Tuning a minibinder against a DUF6314 protein

A methionine, with its flexible, sulfur-bearing side chain, sits on a strand of the binding site considered here. It belongs to the target, a DUF6314 domain-containing protein from Rhodobacterales. All structures and effects on binding below come from a model's predictions, with nothing measured.

Target: MPQLNDFTGHWTLSRQILQANGPEGRFTGQAVFTPEGAGLRYHEAGQLVLAGEAAMRAERDYLWQAEGGQIVVRFEDGRDFHRFDPRLAEAAHWCDPDDYRVRYDFARWPDWSSEWRVTGPRKDYVMISRYTRG

Starting 64-residue binder: MTEFERQLDEFYKDLSPEEKQKEIDILAQRAEFYADENAVFYHTNPDGITLRFTRKELREYLEQ

Predicted complex (target, then binder):
Amino acid sequence: MPQLNDFTGHWTLSRQILQANGPEGRFTGQAVFTPEGAGLRYHEAGQLVLAGEAAMRAERDYLWQAEGGQIVVRFEDGRDFHRFDPRLAEAAHWCDPDDYRVRYDFARWPDWSSEWRVTGPRKDYVMISRYTRG
Amino acid sequence: MTEFERQLDEFYKDLSPEEKQKEIDILAQRAEFYADENAVFYHTNPDGITLRFTRKELREYLEQ
């Protein structure tokens, strides 16, 4: 099972977005975890492409911290996003009116993935992100 | 007029109001894949000019 500091460094990121009623999306880019305060800053950047549309560059940051055997993930402004126990690797986040649920997969560490399922009045998609070192 | 509204007006100055709204709606659909209101996007037109915006800025523009 990874601990927080095992995420430190550079990752190649490949992402699929599978919508119930819309085009498939793909994201390719990089993710980097760097020390910041008592935890890590997560930064991802890359190109988002939906079928039939021009690519658009996207970036986002999260803050990751260890607390009581869990990893706590916050938005860069400090608001809570989700938390998970690496041994269970599941979490949820409510962002009215949408429900966000994640399952992490660390079984092939250092390769790892996340699967987000997002449902709401105008959203129904799964986002699968795969991380490899470098 | 906000700075973001001014940037949109300049970026899409050669489009009709209807074409401009269609383009902005497409950007909004893409940005909605990000839960993070502070996620940043860069959209570059054929002339090589880049529009930078956050999910929050775009949502607030569309709500007015």

The methionine is the target's Met56, and the binder's first strand pairs with the backbone just beyond it, at Arg57 and Glu59. Every mutation is in the binder, and each variant is built from and compared with the template, the best design so far.

Binder Ala39 grazes target Glu59 and Arg60, while Phe41, on the paired strand, rests against target Met56 and Ala58. What does Ala39→Leu + Phe41→Arg do? The predicted effect is strongly negative, and the model cannot place the binder reliably. A charge on that nonpolar patch may be costly, but either mutation could be responsible.

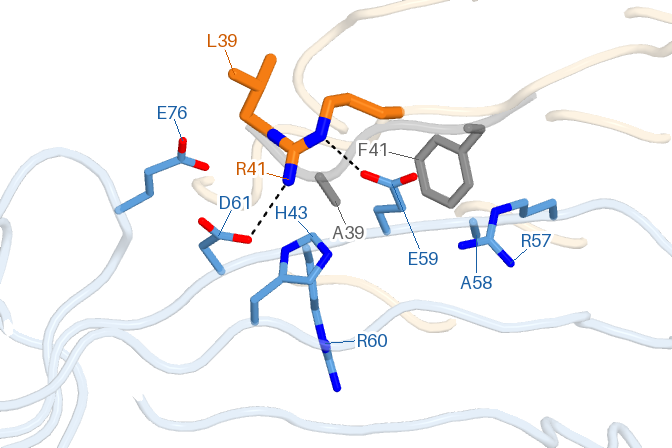
Ala39→Leu + Phe41→Arg near target Ala58, Glu59 and Arg60, with old side chains gray, new ones orange and target residues blue. Throughout, dashed lines are the polar contacts of just the one model drawn; the text goes by what most predictions agree on, which may be fewer bonds.

How does Asp36→Glu + Phe41→Leu fare, given that Asp36 lies in a binder loop against target Phe75 and Phe41 covers Met56 and Ala58? It ranks lower. Both replacements keep those partners, while binder Arg30 loses a hydrogen bond to the backbone of target Ala54. The contacts do not reveal which mutation matters.

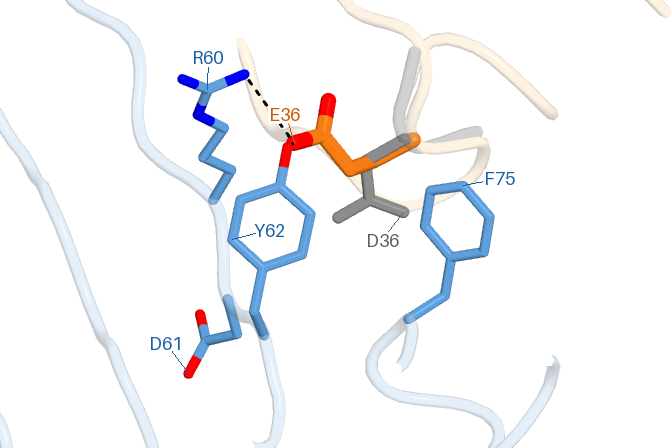
Asp36→Glu beside target Arg60, Tyr62 and Phe75.

Glu32, on the binder's second helix, forms a salt bridge and a backbone hydrogen bond with target Lys123. What follows from reversing its charge with Glu32→Lys? The variant is more likely to bind, by the model, and becomes the template. Lys32 keeps the backbone bond and gains a hydrogen bond to target Gln19, which apparently serves better than the salt bridge.

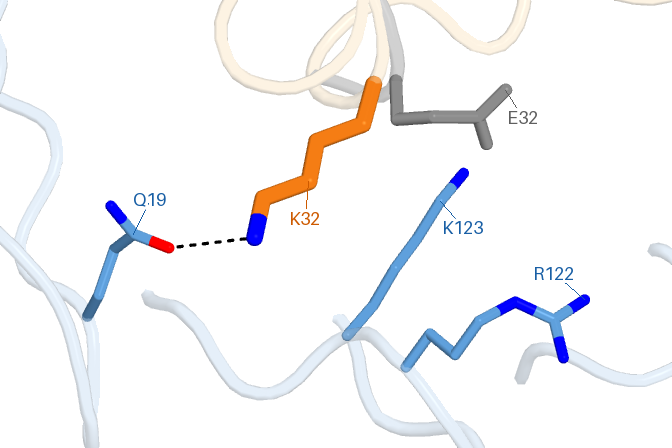
Glu32→Lys with target Gln19, Arg122 and Lys123.

Binder Asp36 still touches target Phe75 and now sits near the like charge of target Glu76. What is the effect of Asp36→Tyr? It scores far below the template. Tyr36 contacts both residues and removes the repulsion, so the likely trouble is fitting a large ring into this loop.

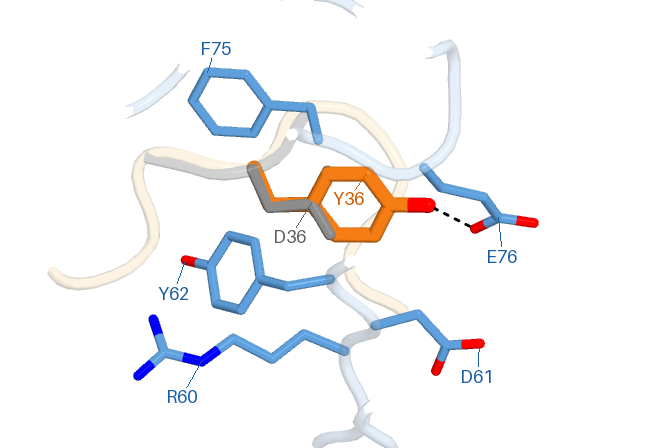
Asp36→Tyr among target Tyr62, Phe75 and Glu76.

Where does Ala35→Asp + Phe41→His rank, when loop residue Ala35 meets target Phe75 and Tyr100 and Phe41 meets Met56 and Ala58? Much lower. Asp35 gains a salt bridge with target Arg60 and a hydrogen bond to Tyr62 but leaves Phe75, and His41 loses Met56. The polar gains may not repay burying a charge among aromatic rings or giving up nonpolar contact.

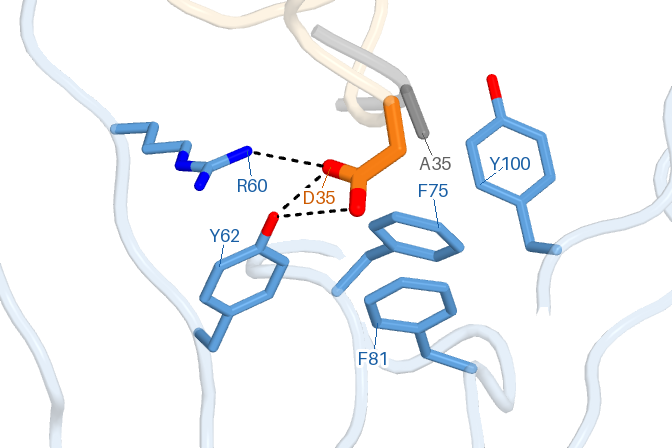
Ala35→Asp amid target Arg60, Tyr62, Phe75, Phe81 and Tyr100.

Ala39, just before the binder's paired strand, makes only slight contact with target Glu59 and Arg60. What about Ala39→Gln alone? The model finds it far less likely to bind. Gln39 hydrogen-bonds to target Tyr62 and touches Phe75, but binder Arg30 loses its salt bridge to target Glu53, and binder Tyr34 leaves Ala58. The longer side chain seems to push the binder out of position.

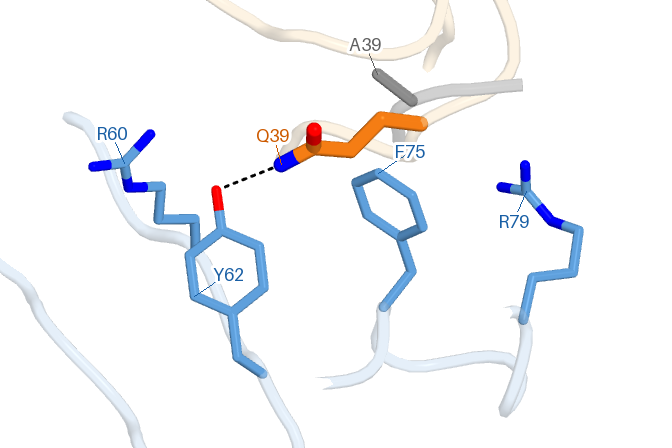
Ala39→Gln near target Tyr62, Phe75 and Arg79, with the old binder laid onto the new pose.

In the binder's loop, Tyr34 lies against target Ala58 and Arg60, and Asn38 brushes target Glu76 and Asp77. How does Tyr34→Ser + Asn38→Asp compare? It scores below the template. Ser34 hydrogen-bonds to Arg60 but gives up the ring's contacts, while Asp38 brings a negative charge near Asp77. Either could account for the drop.

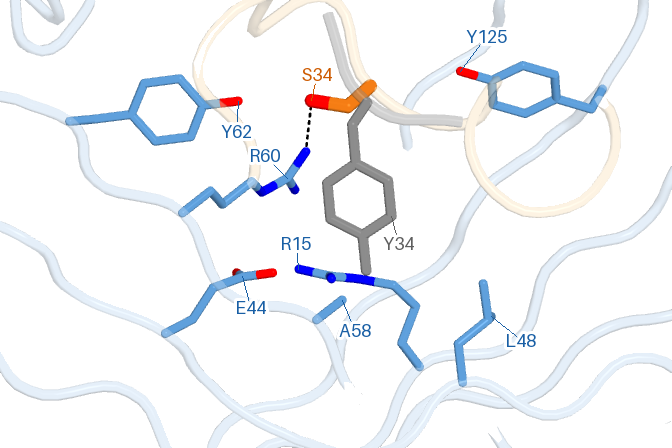
Tyr34→Ser near target Leu48, Ala58 and Arg60.

Phe33, on the binder's second helix, nestles among target Ile17, Gln19, Leu50 and Tyr125, and Phe41 covers Met56 and Ala58. What comes of Phe33→Asn + Phe41→Tyr? The variant ranks far lower, with no dependable docking arrangement. Two nonpolar contacts become more polar at once, so their costs cannot be separated here.

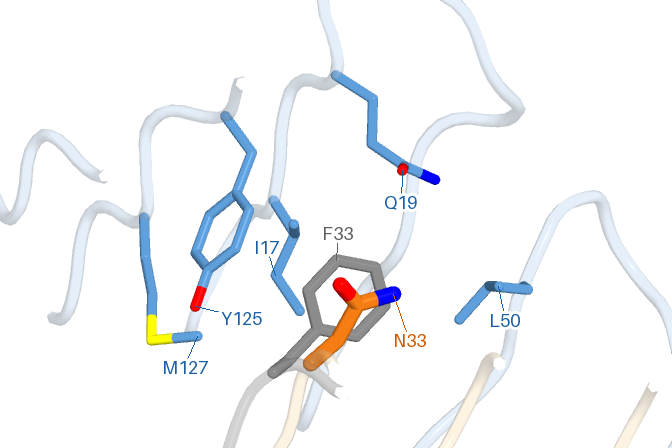
Phe33→Asn by target Ile17, Leu50 and Tyr125, with the variant laid onto the earlier pose.

Leu27, on the same binder helix, only skims target Met56. Does Leu27→Val matter? Its predicted effect is strongly negative. Val27 actually makes fuller contact with Met56, so the contacts offer no explanation. Valine's branching near the backbone suits helices poorly, which may be the cause.

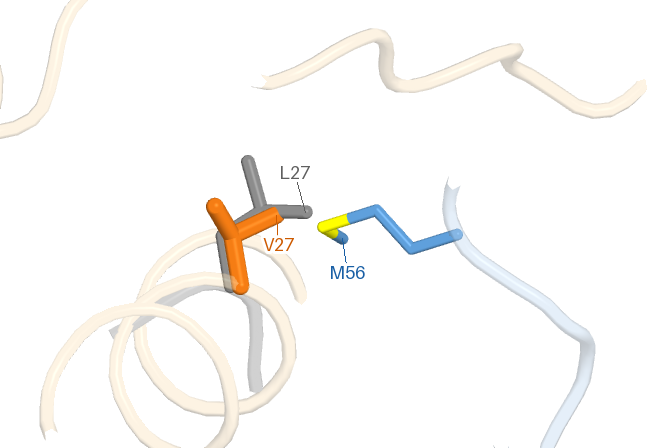
Leu27→Val beside target Met56.

What does Phe33→Asn do by itself in the pocket formed by target Ile17, Gln19, Leu50 and Tyr125? It scores far below the template. Asn33 still touches Ile17 and Tyr125, adding a backbone hydrogen bond to the latter, but loses Gln19 and Leu50. A small amide probably cannot fill this largely hydrophobic space.

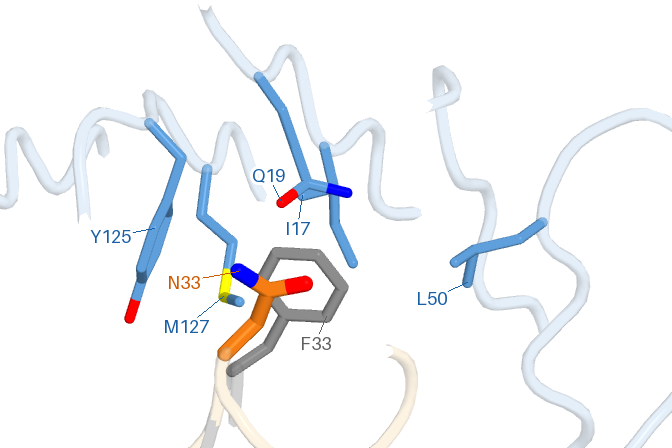
Phe33→Asn among target Ile17, Gln19, Leu50 and Tyr125.

Helix residue Ala31 has no lasting contact with the target, whereas Phe53, on the binder's second strand, leans on target Met56. How does Ala31→Val + Phe53→Tyr turn out? It is much less likely to bind, by the model. Val31 still makes no steady contact, and Tyr53 hardly reaches Met56. Either the weakened contact or another valine in the helix could be at fault.

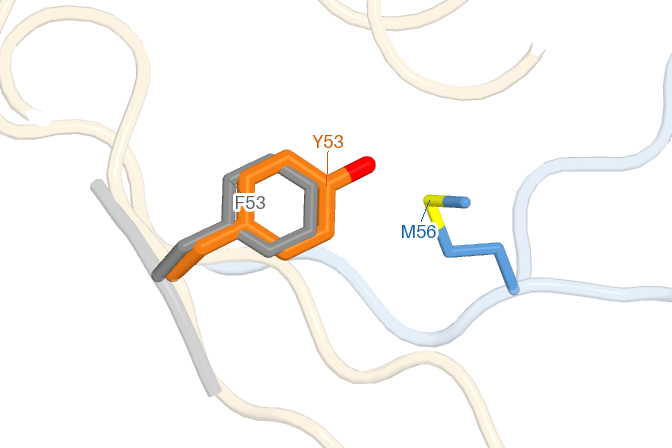
Phe53→Tyr next to target Met56.

Binder Asp36 touches target Phe75 close to the acidic Glu76, and Asn38 skirts Glu76 and Asp77. What does Asp36→Asn + Asn38→Ser bring? The predicted effect is positive, and both mutations join the template. Asn36 contacts target Arg60, Tyr62 and Phe75 and hydrogen-bonds to Tyr62 and the Asp61 backbone, while Ser38 hydrogen-bonds to Glu76. Compact, neutral donors plausibly suit this acidic neighborhood, though neither can be credited alone.

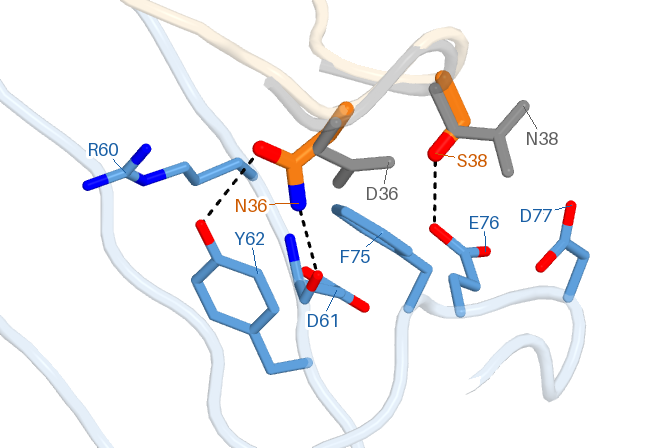
Asp36→Asn + Asn38→Ser with target Arg60, Asp61, Tyr62, Phe75 and Glu76.

What happens with Tyr34→His, at the binder ring that spans target Ala58 and Arg60? The variant ranks lower. His34 holds Arg60 but not Ala58, and binder Arg30 loses its contacts with target Leu48, Leu50 and Ala54. Like serine earlier, histidine may be too small to seat this stretch of the binder.

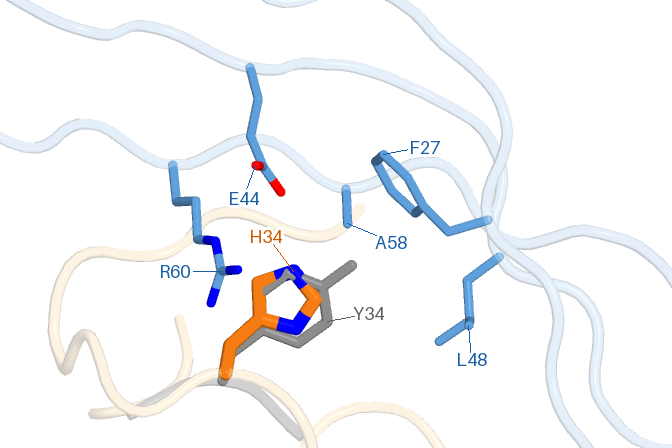
Tyr34→His near target Leu48, Ala58 and Arg60.

Binder Ser38 hydrogen-bonds to target Glu76, and Phe41 still sits over Met56 and Ala58. How does Ser38→Ala + Phe41→Tyr score? Far below the template, and the model settles on no trustworthy complex. Alanine cannot make serine's side-chain bond, and tyrosine adds a hydroxyl at a nonpolar patch. Both Tyr41 variants dock unreliably, which casts suspicion on it without isolating it.

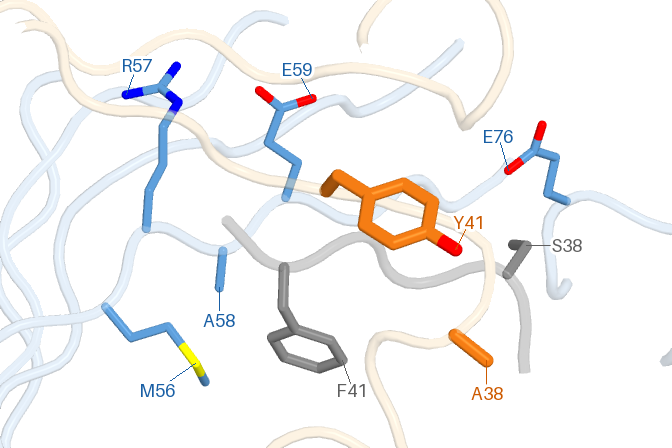
Ser38→Ala + Phe41→Tyr near target Met56, Ala58 and Glu76, with the variant laid onto the earlier pose.

Binder Asn36 fits against target Arg60, Tyr62 and Phe75, bonding to Tyr62 and the Asp61 backbone. What is predicted for Asn36→Lys? A large negative effect. Lys36 loses all these contacts and merely brushes target Asp96. As with tyrosine, size is a likely problem, and a positive charge beside Arg60 may add to it.

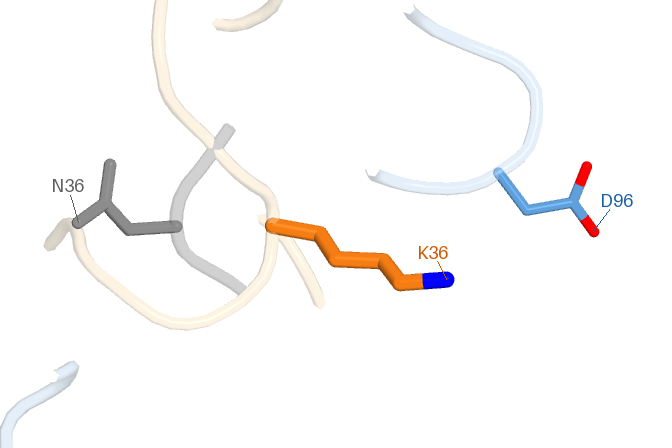
Asn36→Lys and target Asp96, with the old binder laid onto the new pose.

Binder Leu27 remains at the fringe of target Met56. How does Leu27→Val behave in the present template? It ranks lower here too. Val27 only grazes Met56, and binder His43 and Phe53 both lose contact with that residue. Leucine may support the helix and the side chains gathered around the methionine.

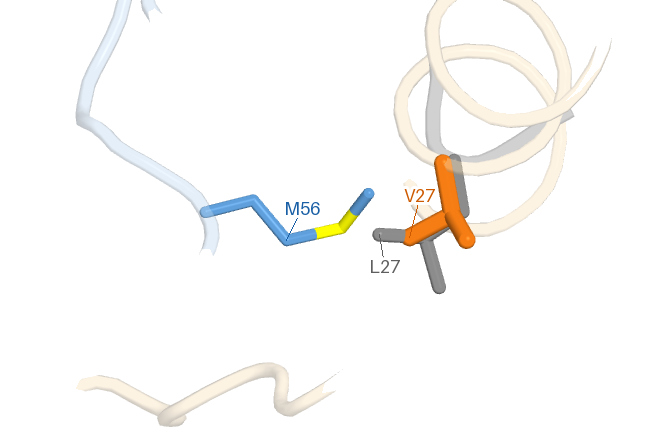
Leu27→Val with target Met56.

What does Ala35→Thr do where the binder's methyl group meets target Phe75 and Tyr100? It scores about level with the template, which stays unchanged. Thr35 keeps Phe75 but loses Tyr100, while binder Phe33 gains target Met127 and binder Phe53 leaves Met56. The position seems to tolerate a slightly larger neutral side chain.

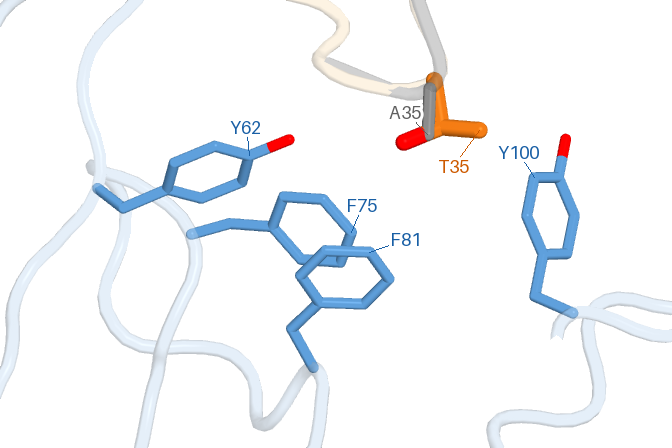
Ala35→Thr among target Tyr62, Phe75, Phe81 and Tyr100.

Arg30, on the binder's second helix, lies across target Leu48, Leu50 and Met56, with a salt bridge to Glu53 and a hydrogen bond to the Ala54 backbone. Binder Phe33 fills the Ile17, Gln19, Leu50 and Tyr125 pocket. What results from Arg30→Trp + Phe33→Tyr? The model rates it less likely to bind. Trp30 adds contact with target Val49 but loses both polar links, and Tyr33 hydrogen-bonds to Gln19 but leaves Leu50. Either trade may be unfavorable.

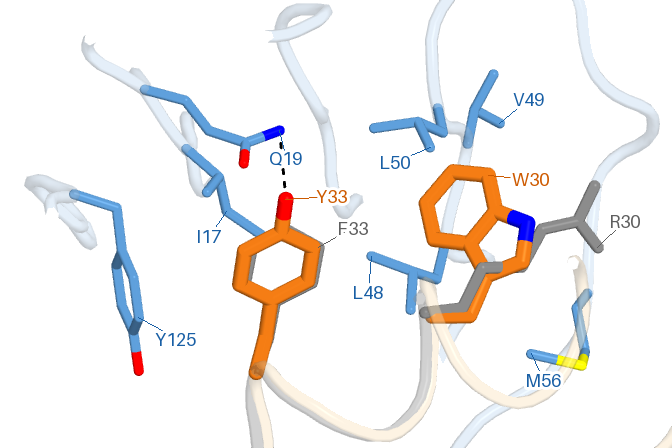
Arg30→Trp + Phe33→Tyr with target Gln19, Leu48, Val49, Leu50 and Met56.

Binder Arg30 has polar links to target Glu53 and Ala54, as Asn36 does to Asp61 and Tyr62. How does Arg30→Phe + Asn36→Pro compare? The predicted effect is about neutral, and the template is kept. Phe30 covers target Leu48, Leu50, Glu53 and Met56, and Pro36 touches Arg60, Tyr62 and Phe75, both without those links. Shape may count for as much as polar bonding here, although a gain at one position could mask a loss at the other.

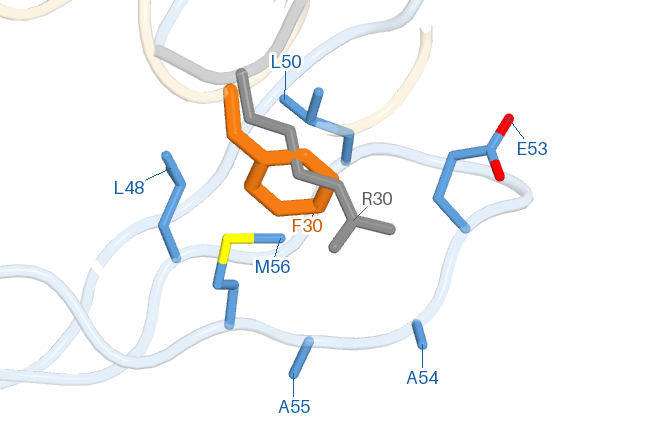
Arg30→Phe against target Leu48, Leu50, Glu53 and Met56.

The best design overall carries Glu32→Lys + Asp36→Asn + Asn38→Ser. It ranks far higher than the starting binder, with a confidently predicted interface.

Final binder: MTEFERQLDEFYKDLSPEEKQKEIDILAQRAKFYANESAVFYHTNPDGITLRFTRKELREYLEQ

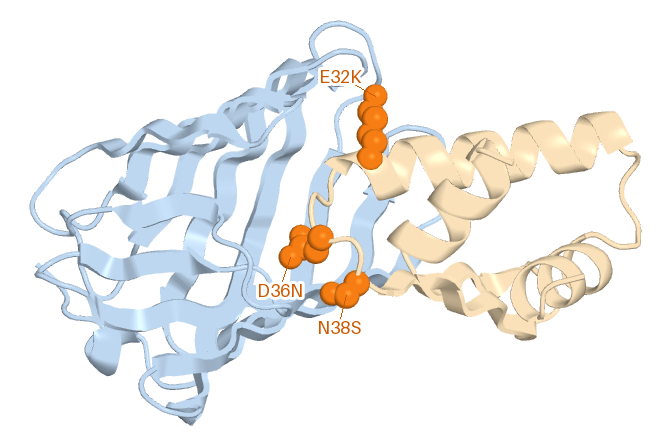
The final complex, with the target pale blue, the binder pale orange and side chains that differ from the start as orange spheres.

The predictions favor a binder whose Val40 and Tyr42 pair with the backbone of target Glu59 and Arg57, flanked by well-fitted rings. Phe33 fills the pocket by target Ile17, Leu50 and Tyr125, and Tyr34 spans target Ala58 and Arg60. Phe41 and Phe53 cover target Met56, though neither was mutated alone. Binder position 30 appears to need a side chain that covers target Leu48, Leu50 and Met56, as arginine or phenylalanine does. At binder position 32, lysine reaching target Gln19 is preferred to glutamate.

Facing the target's aromatic cluster and acidic Glu76, the model favors compact, neutral binder residues: alanine or threonine at 35, asparagine or perhaps proline at 36, serine at 38 and alanine at 39. It disfavors long or bulky side chains at 36 and 39, smaller polar replacements at 33 and 34, and valine for Leu27. A new hydrogen bond or salt bridge is no assurance of better predicted binding when it comes at the expense of fit.